# Fitting a helical minibinder to an acidic sheet

How can a binder satisfy a surface where acidic side chains sit among aromatic rings and methionines? The acids need water or polar partners, while the nonpolar groups favor burial. This site, formed by strands and loops of a Phyllobacteriaceae Xaa-Pro aminopeptidase (possibly a single domain), poses that problem to an 87-residue minibinder that meets it with two helices.

Target: MGDNDTKLIRLPLEASDQQILNAVRTWCAALAAEDYEGARSMVRAPGWTAEKLRKTIEGYDGYNQSGEYPHRLSPLDTAEYRPGDEPVNNPWPRHEVDRDEGLISVWFDLPLDGYWSDLTATFSVETEGHATVLYLDMVHVM

Starting binder: EDELEEELEELKAEYEDELEKLDPDYFKDRKAFRAAKADGDSGSPVTKSELRAVQARLAARRKEYKQAYRAFLKKRAAVRARSRRRQ

The predicted pose of the binder on its target:
């Protein structure tokens, strides 16, 4: 039995890569608004609480942090690249849907304090009944 | 129910342990690469050739992370399938 599902993001069965990435963007928008309870409710996330999400973001300790704690997730459309972080210099896509033998995952770099960062959210994409949902597995520095 | 939850928790812990064993030089290389670029000057002490080499190592290690996660997902799917057959 899941959480209260009124805020859970539900996608069509066989959702496209773009639909999946847009769902993650909706999740990110909640985090950028510091709505950690809303973000937690949008996805399946066994082992995660809104407080754990907040602490993971606020306590970001990767090498490209700026300023002091607490850190904040930035609205995606405002994020900038630090010098040397431009996409041409990155050996991987910052937002990727990975499909392998029918299993689907998402690798999604998060912007912090106005800049793209090495903090990455990893989801699996799962079927529940007649809908597709996101399962948050990791938020960690990669 | 409780058995399924415990098995899934154990599987996730094994995956997290596997991630900790992945090459710690990956994280160090990422920090050094970003720190050199964060100084902001094109004339940093790290050459373009050295930056490309670090990028290649980072890409290879990210591929290892993806393979580990794919393996975890396959195991989790199998555990869930076995549980559904019991119910």
């Amino acid at each position: 039995m899941g959480d209260n599902d009124t805020k859970l993001i539900r996608l069509p069965l066989e959702a496209s890569d773009q639909q999946i990435l847009n769902a993650v963007r909706t999740w990110c928008a909640a985090l950028a608004a510091e709505d950690y309870e809303g973000a937690r409710s949008m996805v399946r996330a066994p082992g995660w609480t809104a407080e754990k999400l907040r602490k993971t973001i606020e306590g970001y300790d990767g090498y490209n942090q700026s300023g002091e704690y607490p850190h904040r997730l930035s609205p995606l459309d405002t994020a900038e690249y630090r010098p040397g972080d431009e996409p041409v210099n990155n050996p991987w896509p910052r937002h990727e849907v990975d499909r392998d033998e029918g299993l689907i995952s998402v690798w999604f770099d998060l912007p912090l304090d106005g800049y793209w960062s090495d903090l990455t959210a990893t989801f699996s994409v799962e079927t529940e009944g007649h809908a597709t949902v996101l399962y948050l597995d990791m938020v960690h520095v990669m | 129910e409780d058995e399924l939850e415990e098995e899934l928790e154990e599987l996730k812990a094994e995956y997290e342990d596997e991630l900790e064993k992945l090459d710690p030089d990956y994280f160090k290389d990422r920090k050094a690469f970003r720190a050199a670029k964060a100084d902001g000057d094109s004339g940093s002490p790290v050459t373009k050739s050295e930056l490309r080499a670090v990028q290649a190592r980072l890409a290879a290690r990210r591929k290892e992370y993806k393979q580990a996660y794919r393996a975890f997902l396959k195991k989790r799917a199998a555990v869930r399938a076995r549980s559904r057959r019991r119910q």

Every structure and outcome here is computed, with nothing measured in a lab. Each round mutates the incumbent, the best design so far, and only a predicted improvement is carried forward. Residues belong to the binder unless marked as the target's.

## Round 1: F33→L and K37→I

Q: What affinity change is expected?

A: None to speak of. On helix 1, I37 rests against target G84 as the lysine did and also reaches target N89, while position 33 still only grazes that loop. R30 loses its salt bridge to target D118.

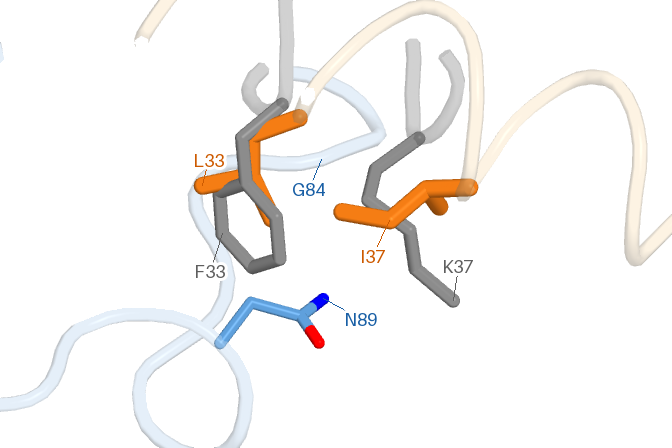
K37→I and F33→L near target G84 and N89, with old side chains gray, new ones orange and target residues blue. Dashes in these pictures mark polar contacts in a single prediction; only those that persist from model to model count as bonds in the text.

## Round 2: L19→Q and K66→D

Q: How does this pair look for binding?

A: Poor; predicted binding deteriorates. On helix 2, K66 paired with target E96 and lay against target D98 and W107. Aspartate pairs with target R94 instead, Q19 meets target H140, and the binder shifts. Placing an acid among acids plausibly hurts, though neither mutation is tested alone.

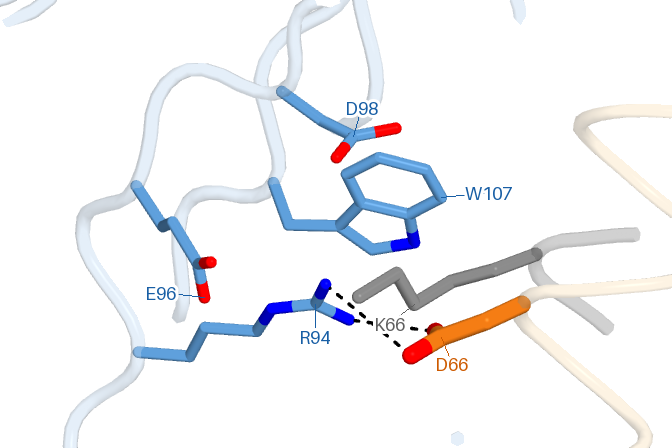
K66→D among target R94, E96, D98 and W107.

## Round 3: Y69→K and F72→N

Q: Can this variant out-bind the incumbent?

A: No, it is predicted to fall short. Y69 lies across the target's strands, hydrogen-bonding to target D137 and the backbone of target F123 and S124. Lysine forms a salt bridge to target D137 but gives up the backbone bonds. N72 loses a faint contact with that same acid.

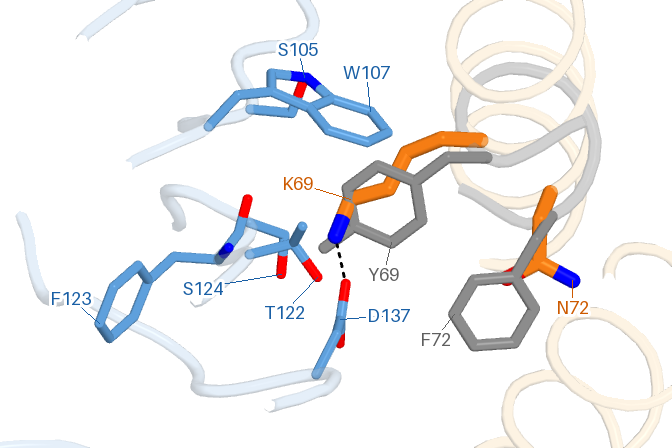
Y69→K and F72→N with target W107, F123, S124 and D137.

## Round 4: Y26→I and Y69→L

Q: If built, would this variant beat the incumbent?

A: Probably not; its modelled binding is weaker. Of the tyrosine's partners, L69 keeps only target W107, and I26 loses a hydrogen bond to the backbone of target M142. Together with round 3, this suggests that position 69 benefits from a ring tipped with a hydroxyl.

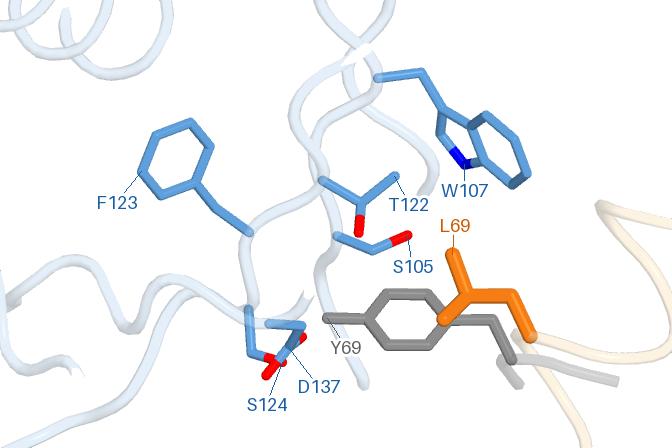
Y69→L with target S105, W107, T122 and D137.

## Round 5: K31→W and R80→K

Q: Would binding be weaker or stronger?

A: Probably neither; the predictions are roughly equal. W31 merely brushes target Y63, and K80 gives up the arginine's salt bridge to target E126. That bridge may be dispensable, or offset by a new one between R70 and target D100.

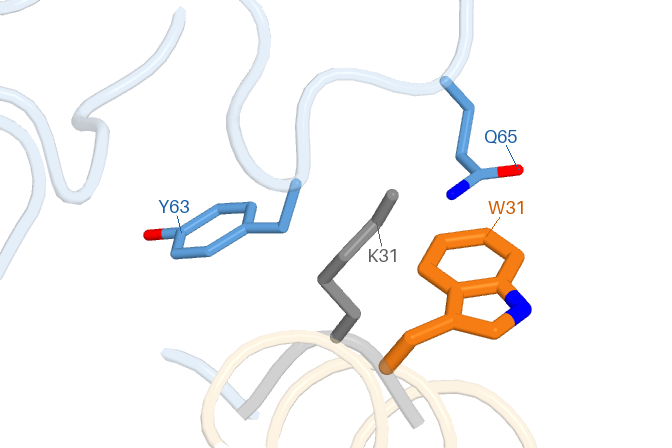
K31→W near target Y63 and Q65.

## Round 6: R30→H and R34→I

Q: How is affinity expected to change?

A: Hardly at all. Both helix 1 positions still lean on target Y63, although H30 loses the arginine's salt bridge to target D118 and its hydrogen bond to target M142. Neither arginine appears essential here.

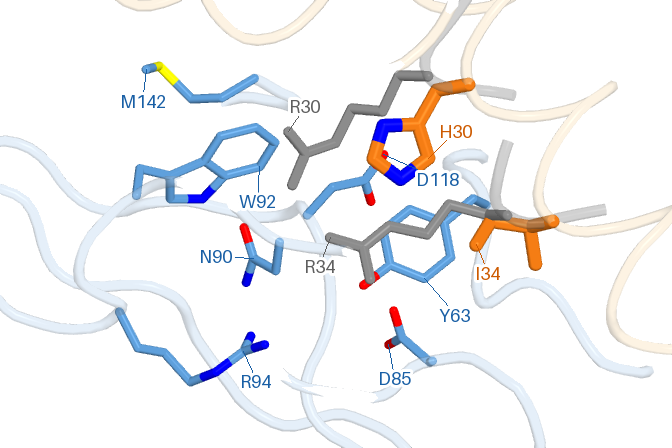
R30→H and R34→I with target Y63, D118 and M142.

## Round 7: E16→D and R62→W

Q: What is the outlook for binding?

A: Poor; computed binding weakens. The shorter D16 no longer reaches target M138. R62 lay against target W92 and paired with target D109, whereas tryptophan settles on target R94, E96 and W107. The binder shifts, perhaps to accommodate the bulky ring.

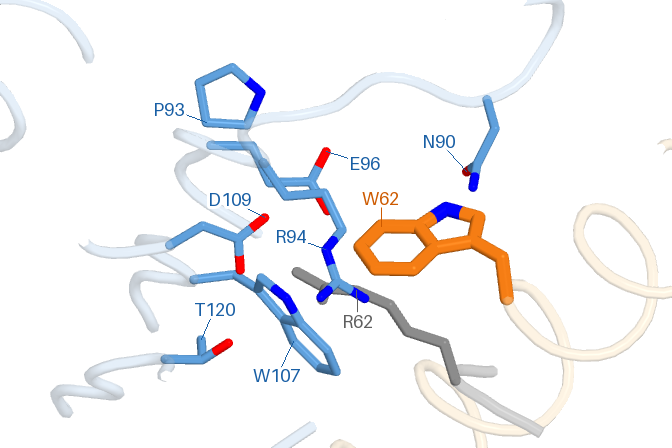
R62→W with target R94, E96, W107 and D109.

## Round 8: Y26→F and R76→Y

Q: Can these mutations outdo the incumbent?

A: No, predicted binding falls short. R76 hydrogen-bonded to target S124 and bridged target E126 and D137; tyrosine only rests against the last. F26, lacking a hydroxyl, loses its bond to the backbone of target M142. Either loss of polar contact could be responsible.

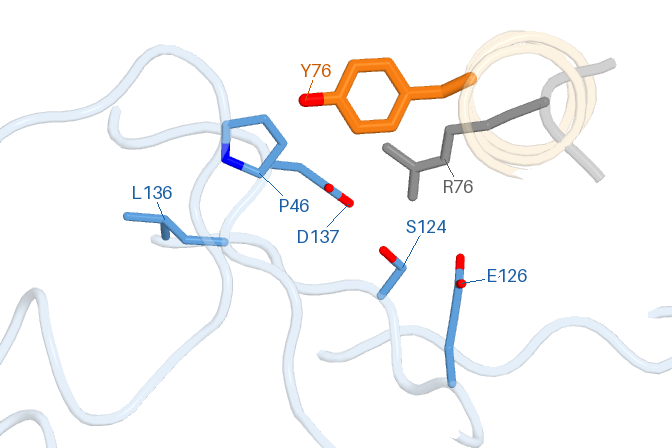
R76→Y with target S124, E126 and D137.

## Round 9: Q55→R and R80→K

Q: Assuming it were made, would this variant bind better?

A: Most likely yes, by prediction, and it becomes the incumbent. R55 stays against target N89 but loses the glutamine's backbone hydrogen bond, and K80 leaves target E126. These losses do not explain the gain. It may arise on helix 1, where L19 and D23 now engage target H140 and Y26 meets target D118.

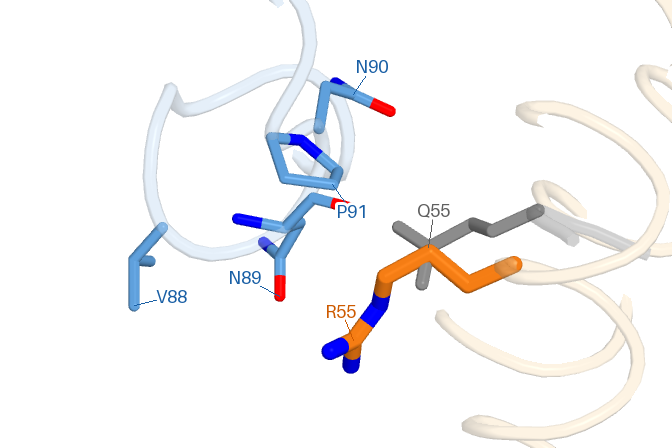
Q55→R beside target N89, N90 and P91.

## Round 10: R30→K and Y65→K

Q: Is this variant a weaker or stronger binder than the new incumbent?

A: Weaker, the prediction suggests. K30 keeps the salt bridge to target D118 and touches target Y63, but loses the incumbent's bridge to target D85. K65 hydrogen-bonds to the backbone of target V141 yet abandons target W107, which a flat ring may cover better.

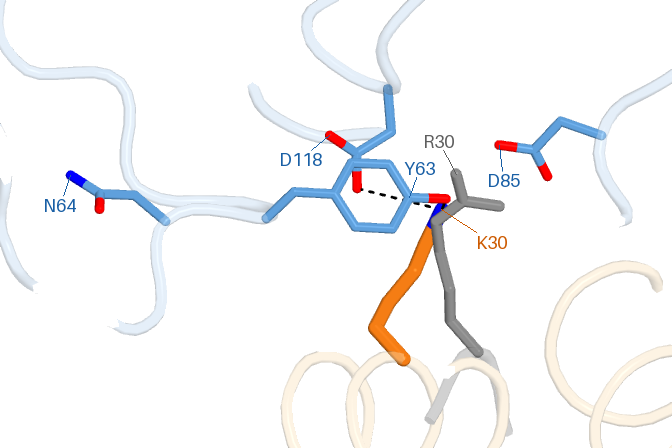
R30→K with target Y63, D85 and D118.

## Round 11: E16→Y and A36→N

Q: What is the expected change in affinity?

A: A decrease. Y16 keeps target M138 and adds target H140, while position 36 stays out of contact. The binder shifts, separating D23 from target H140 and F27 from target V141. The larger side chain may gain its contact at the expense of others along helix 1.

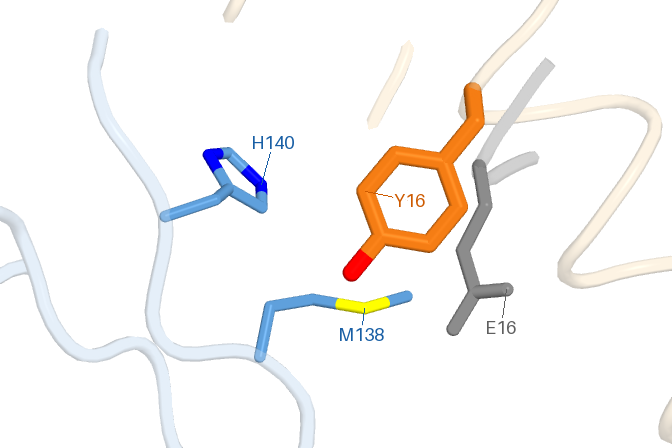
E16→Y beside target M138 and H140.

## Round 12: R34→H and K66→G

Q: How do these mutations look for binding?

A: Very poor; modelled binding drops sharply. H34 trades a salt bridge to target D85 for contacts with target Q65 and the target's own Y69. G66 loses the bridge to target E96 and most contact with target W107. Glycine's flexibility may also destabilize helix 2.

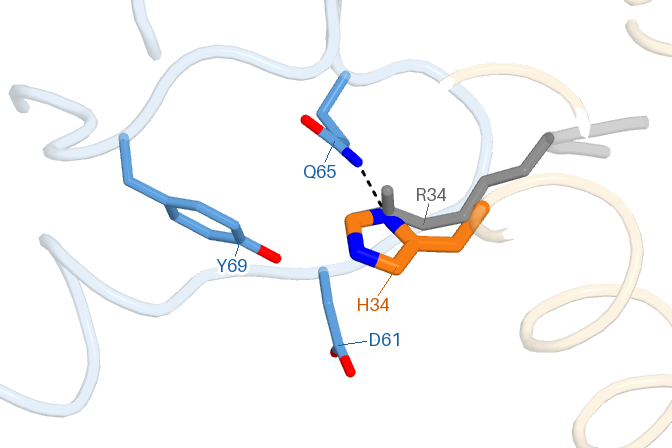
R34→H with target D61, Q65 and Y69.

## Round 13: S42→A and E50→K

Q: Can this pair improve on the incumbent's binding?

A: No, the predictions tie. Neither position holds a lasting contact with the target before or after, which probably explains why even a charge reversal is tolerated.

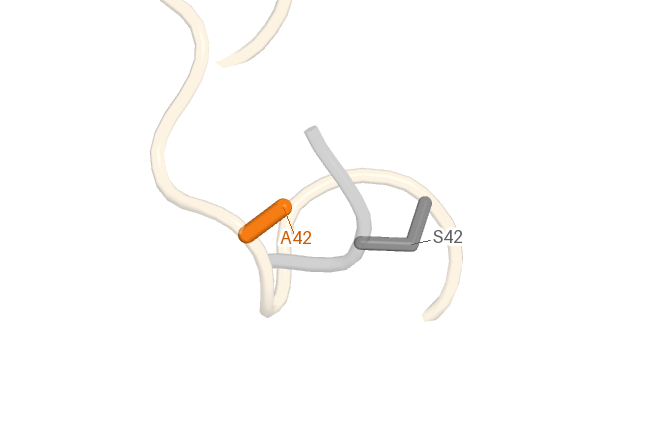
S42→A, with no target residue close enough to draw.

## Round 14: Y15→Q and F27→A

Q: Would this variant, once built, beat the incumbent?

A: Probably not; it is expected to bind less well. Y15 covered target M138 and F27 covered target V141, and neither replacement keeps a steady contact. L19 and D23 also release target H140, suggesting that one or both rings help seat helix 1.

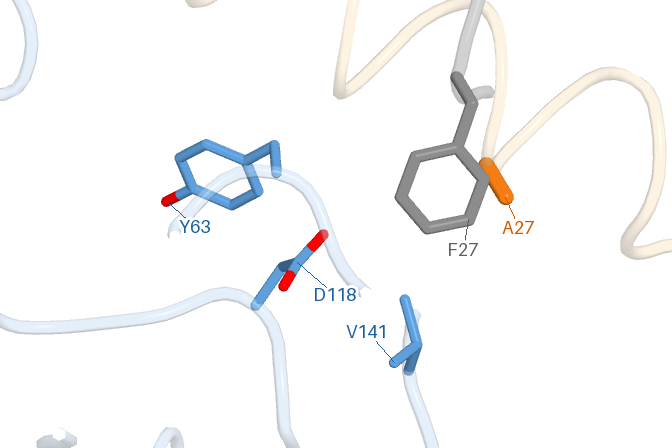
F27→A with target Y63, D118 and V141.

## Round 15: Y65→F and L73→I

Q: Would these mutations weaken binding or strengthen it?

A: They are predicted to weaken it greatly. F65 still lies on target W107 and M142, and I73 firms up a light contact with target L103, so local contacts do not explain the drop. Farther away, F27 parts from target V141 and R30 from target D85.

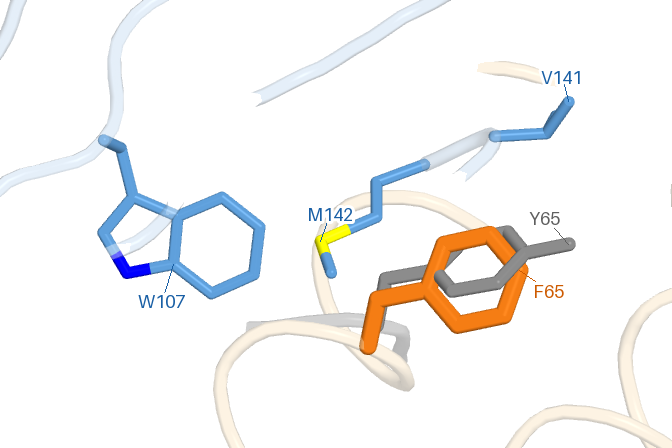
Y65→F with target W107, V141 and M142.

## Round 16: R30→K and R70→Q

Q: Which way is affinity expected to move?

A: Up, making this the incumbent. K30 exchanges salt bridges to target D85 and D118 for contact with target Y63. Q70 gives up bridges to target D98 and D100. Those losses offer no clear explanation, though Y26 gains a hydrogen bond to target D118. R30→K also appeared in the unsuccessful round 10, so its companion mutation seems to matter.

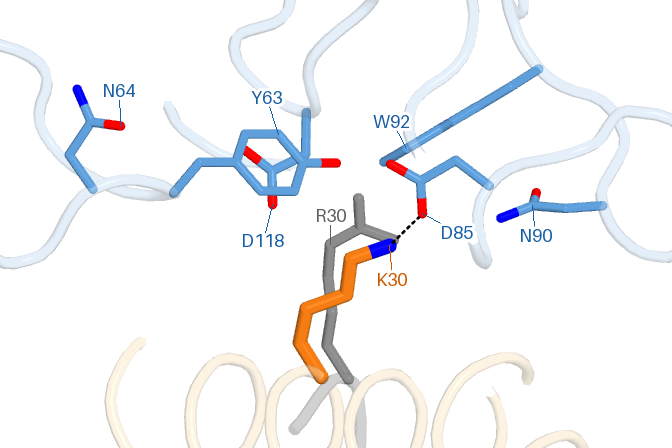
R30→K among target Y63, D85, W92 and D118.

## Round 17: R61→S and K66→G

Q: How does binding look for this variant?

A: Very poor; predicted binding deteriorates steeply. Position 61 has no lasting target contact either way, but G66 forfeits salt bridges to target E96 and D98 and scarcely reaches target W107. The parallel with round 12 makes K66→G the likelier cause.

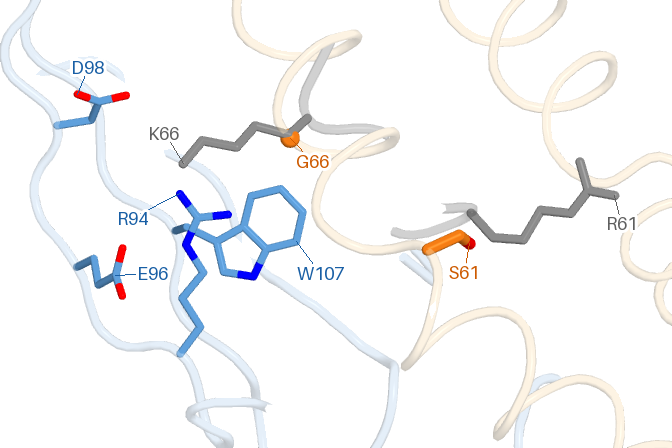
K66→G and R61→S with target E96, D98 and W107.

## The resulting design

The best design comes from round 16. It carries Q55→R, R80→K, R30→K and R70→Q, and is predicted to bind far better than the start, with a confidently modelled interface.

Final binder: EDELEEELEELKAEYEDELEKLDPDYFKDKKAFRAAKADGDSGSPVTKSELRAVRARLAARRKEYKQAYQAFLKKRAAVKARSRRRQ

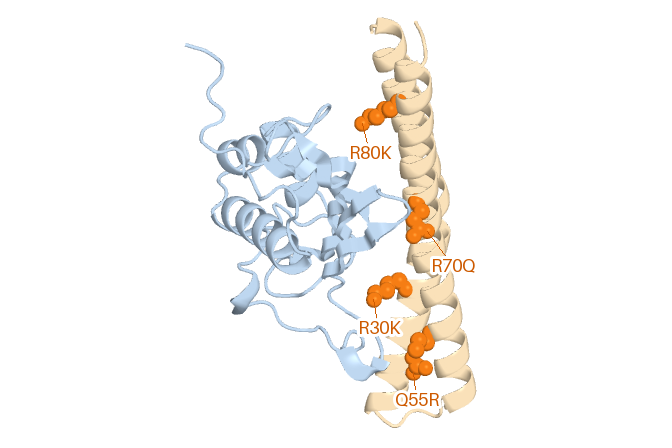
The final complex, with the target pale blue, the binder pale orange and side chains that differ from the start as orange spheres.

## What this target wants

Because the mutations come in pairs, preferences at single positions are inferences. On helix 2, the predictions favor lysine at 66, whose charge meets target E96 and D98 while its hydrocarbon stem can cover target W107. They also favor arginine at 76 beside target S124 and D137, tyrosine at 69 to pack and hydrogen-bond on the sheet, and tyrosine at 65 near target M142.

On helix 1, they favor large side chains such as Y15, L19 and F27 along target M138, H140 and V141, supported by hydrogen bonds from D23 and Y26. Positions 30, 70 and 80 can give up salt bridges, so not every target acid needs a positive partner.

The predictions discourage glycine or aspartate at 66, removing the interface tyrosines' hydroxyls, shrinking the helix 1 aromatics, and adding bulky rings at 16 or 62.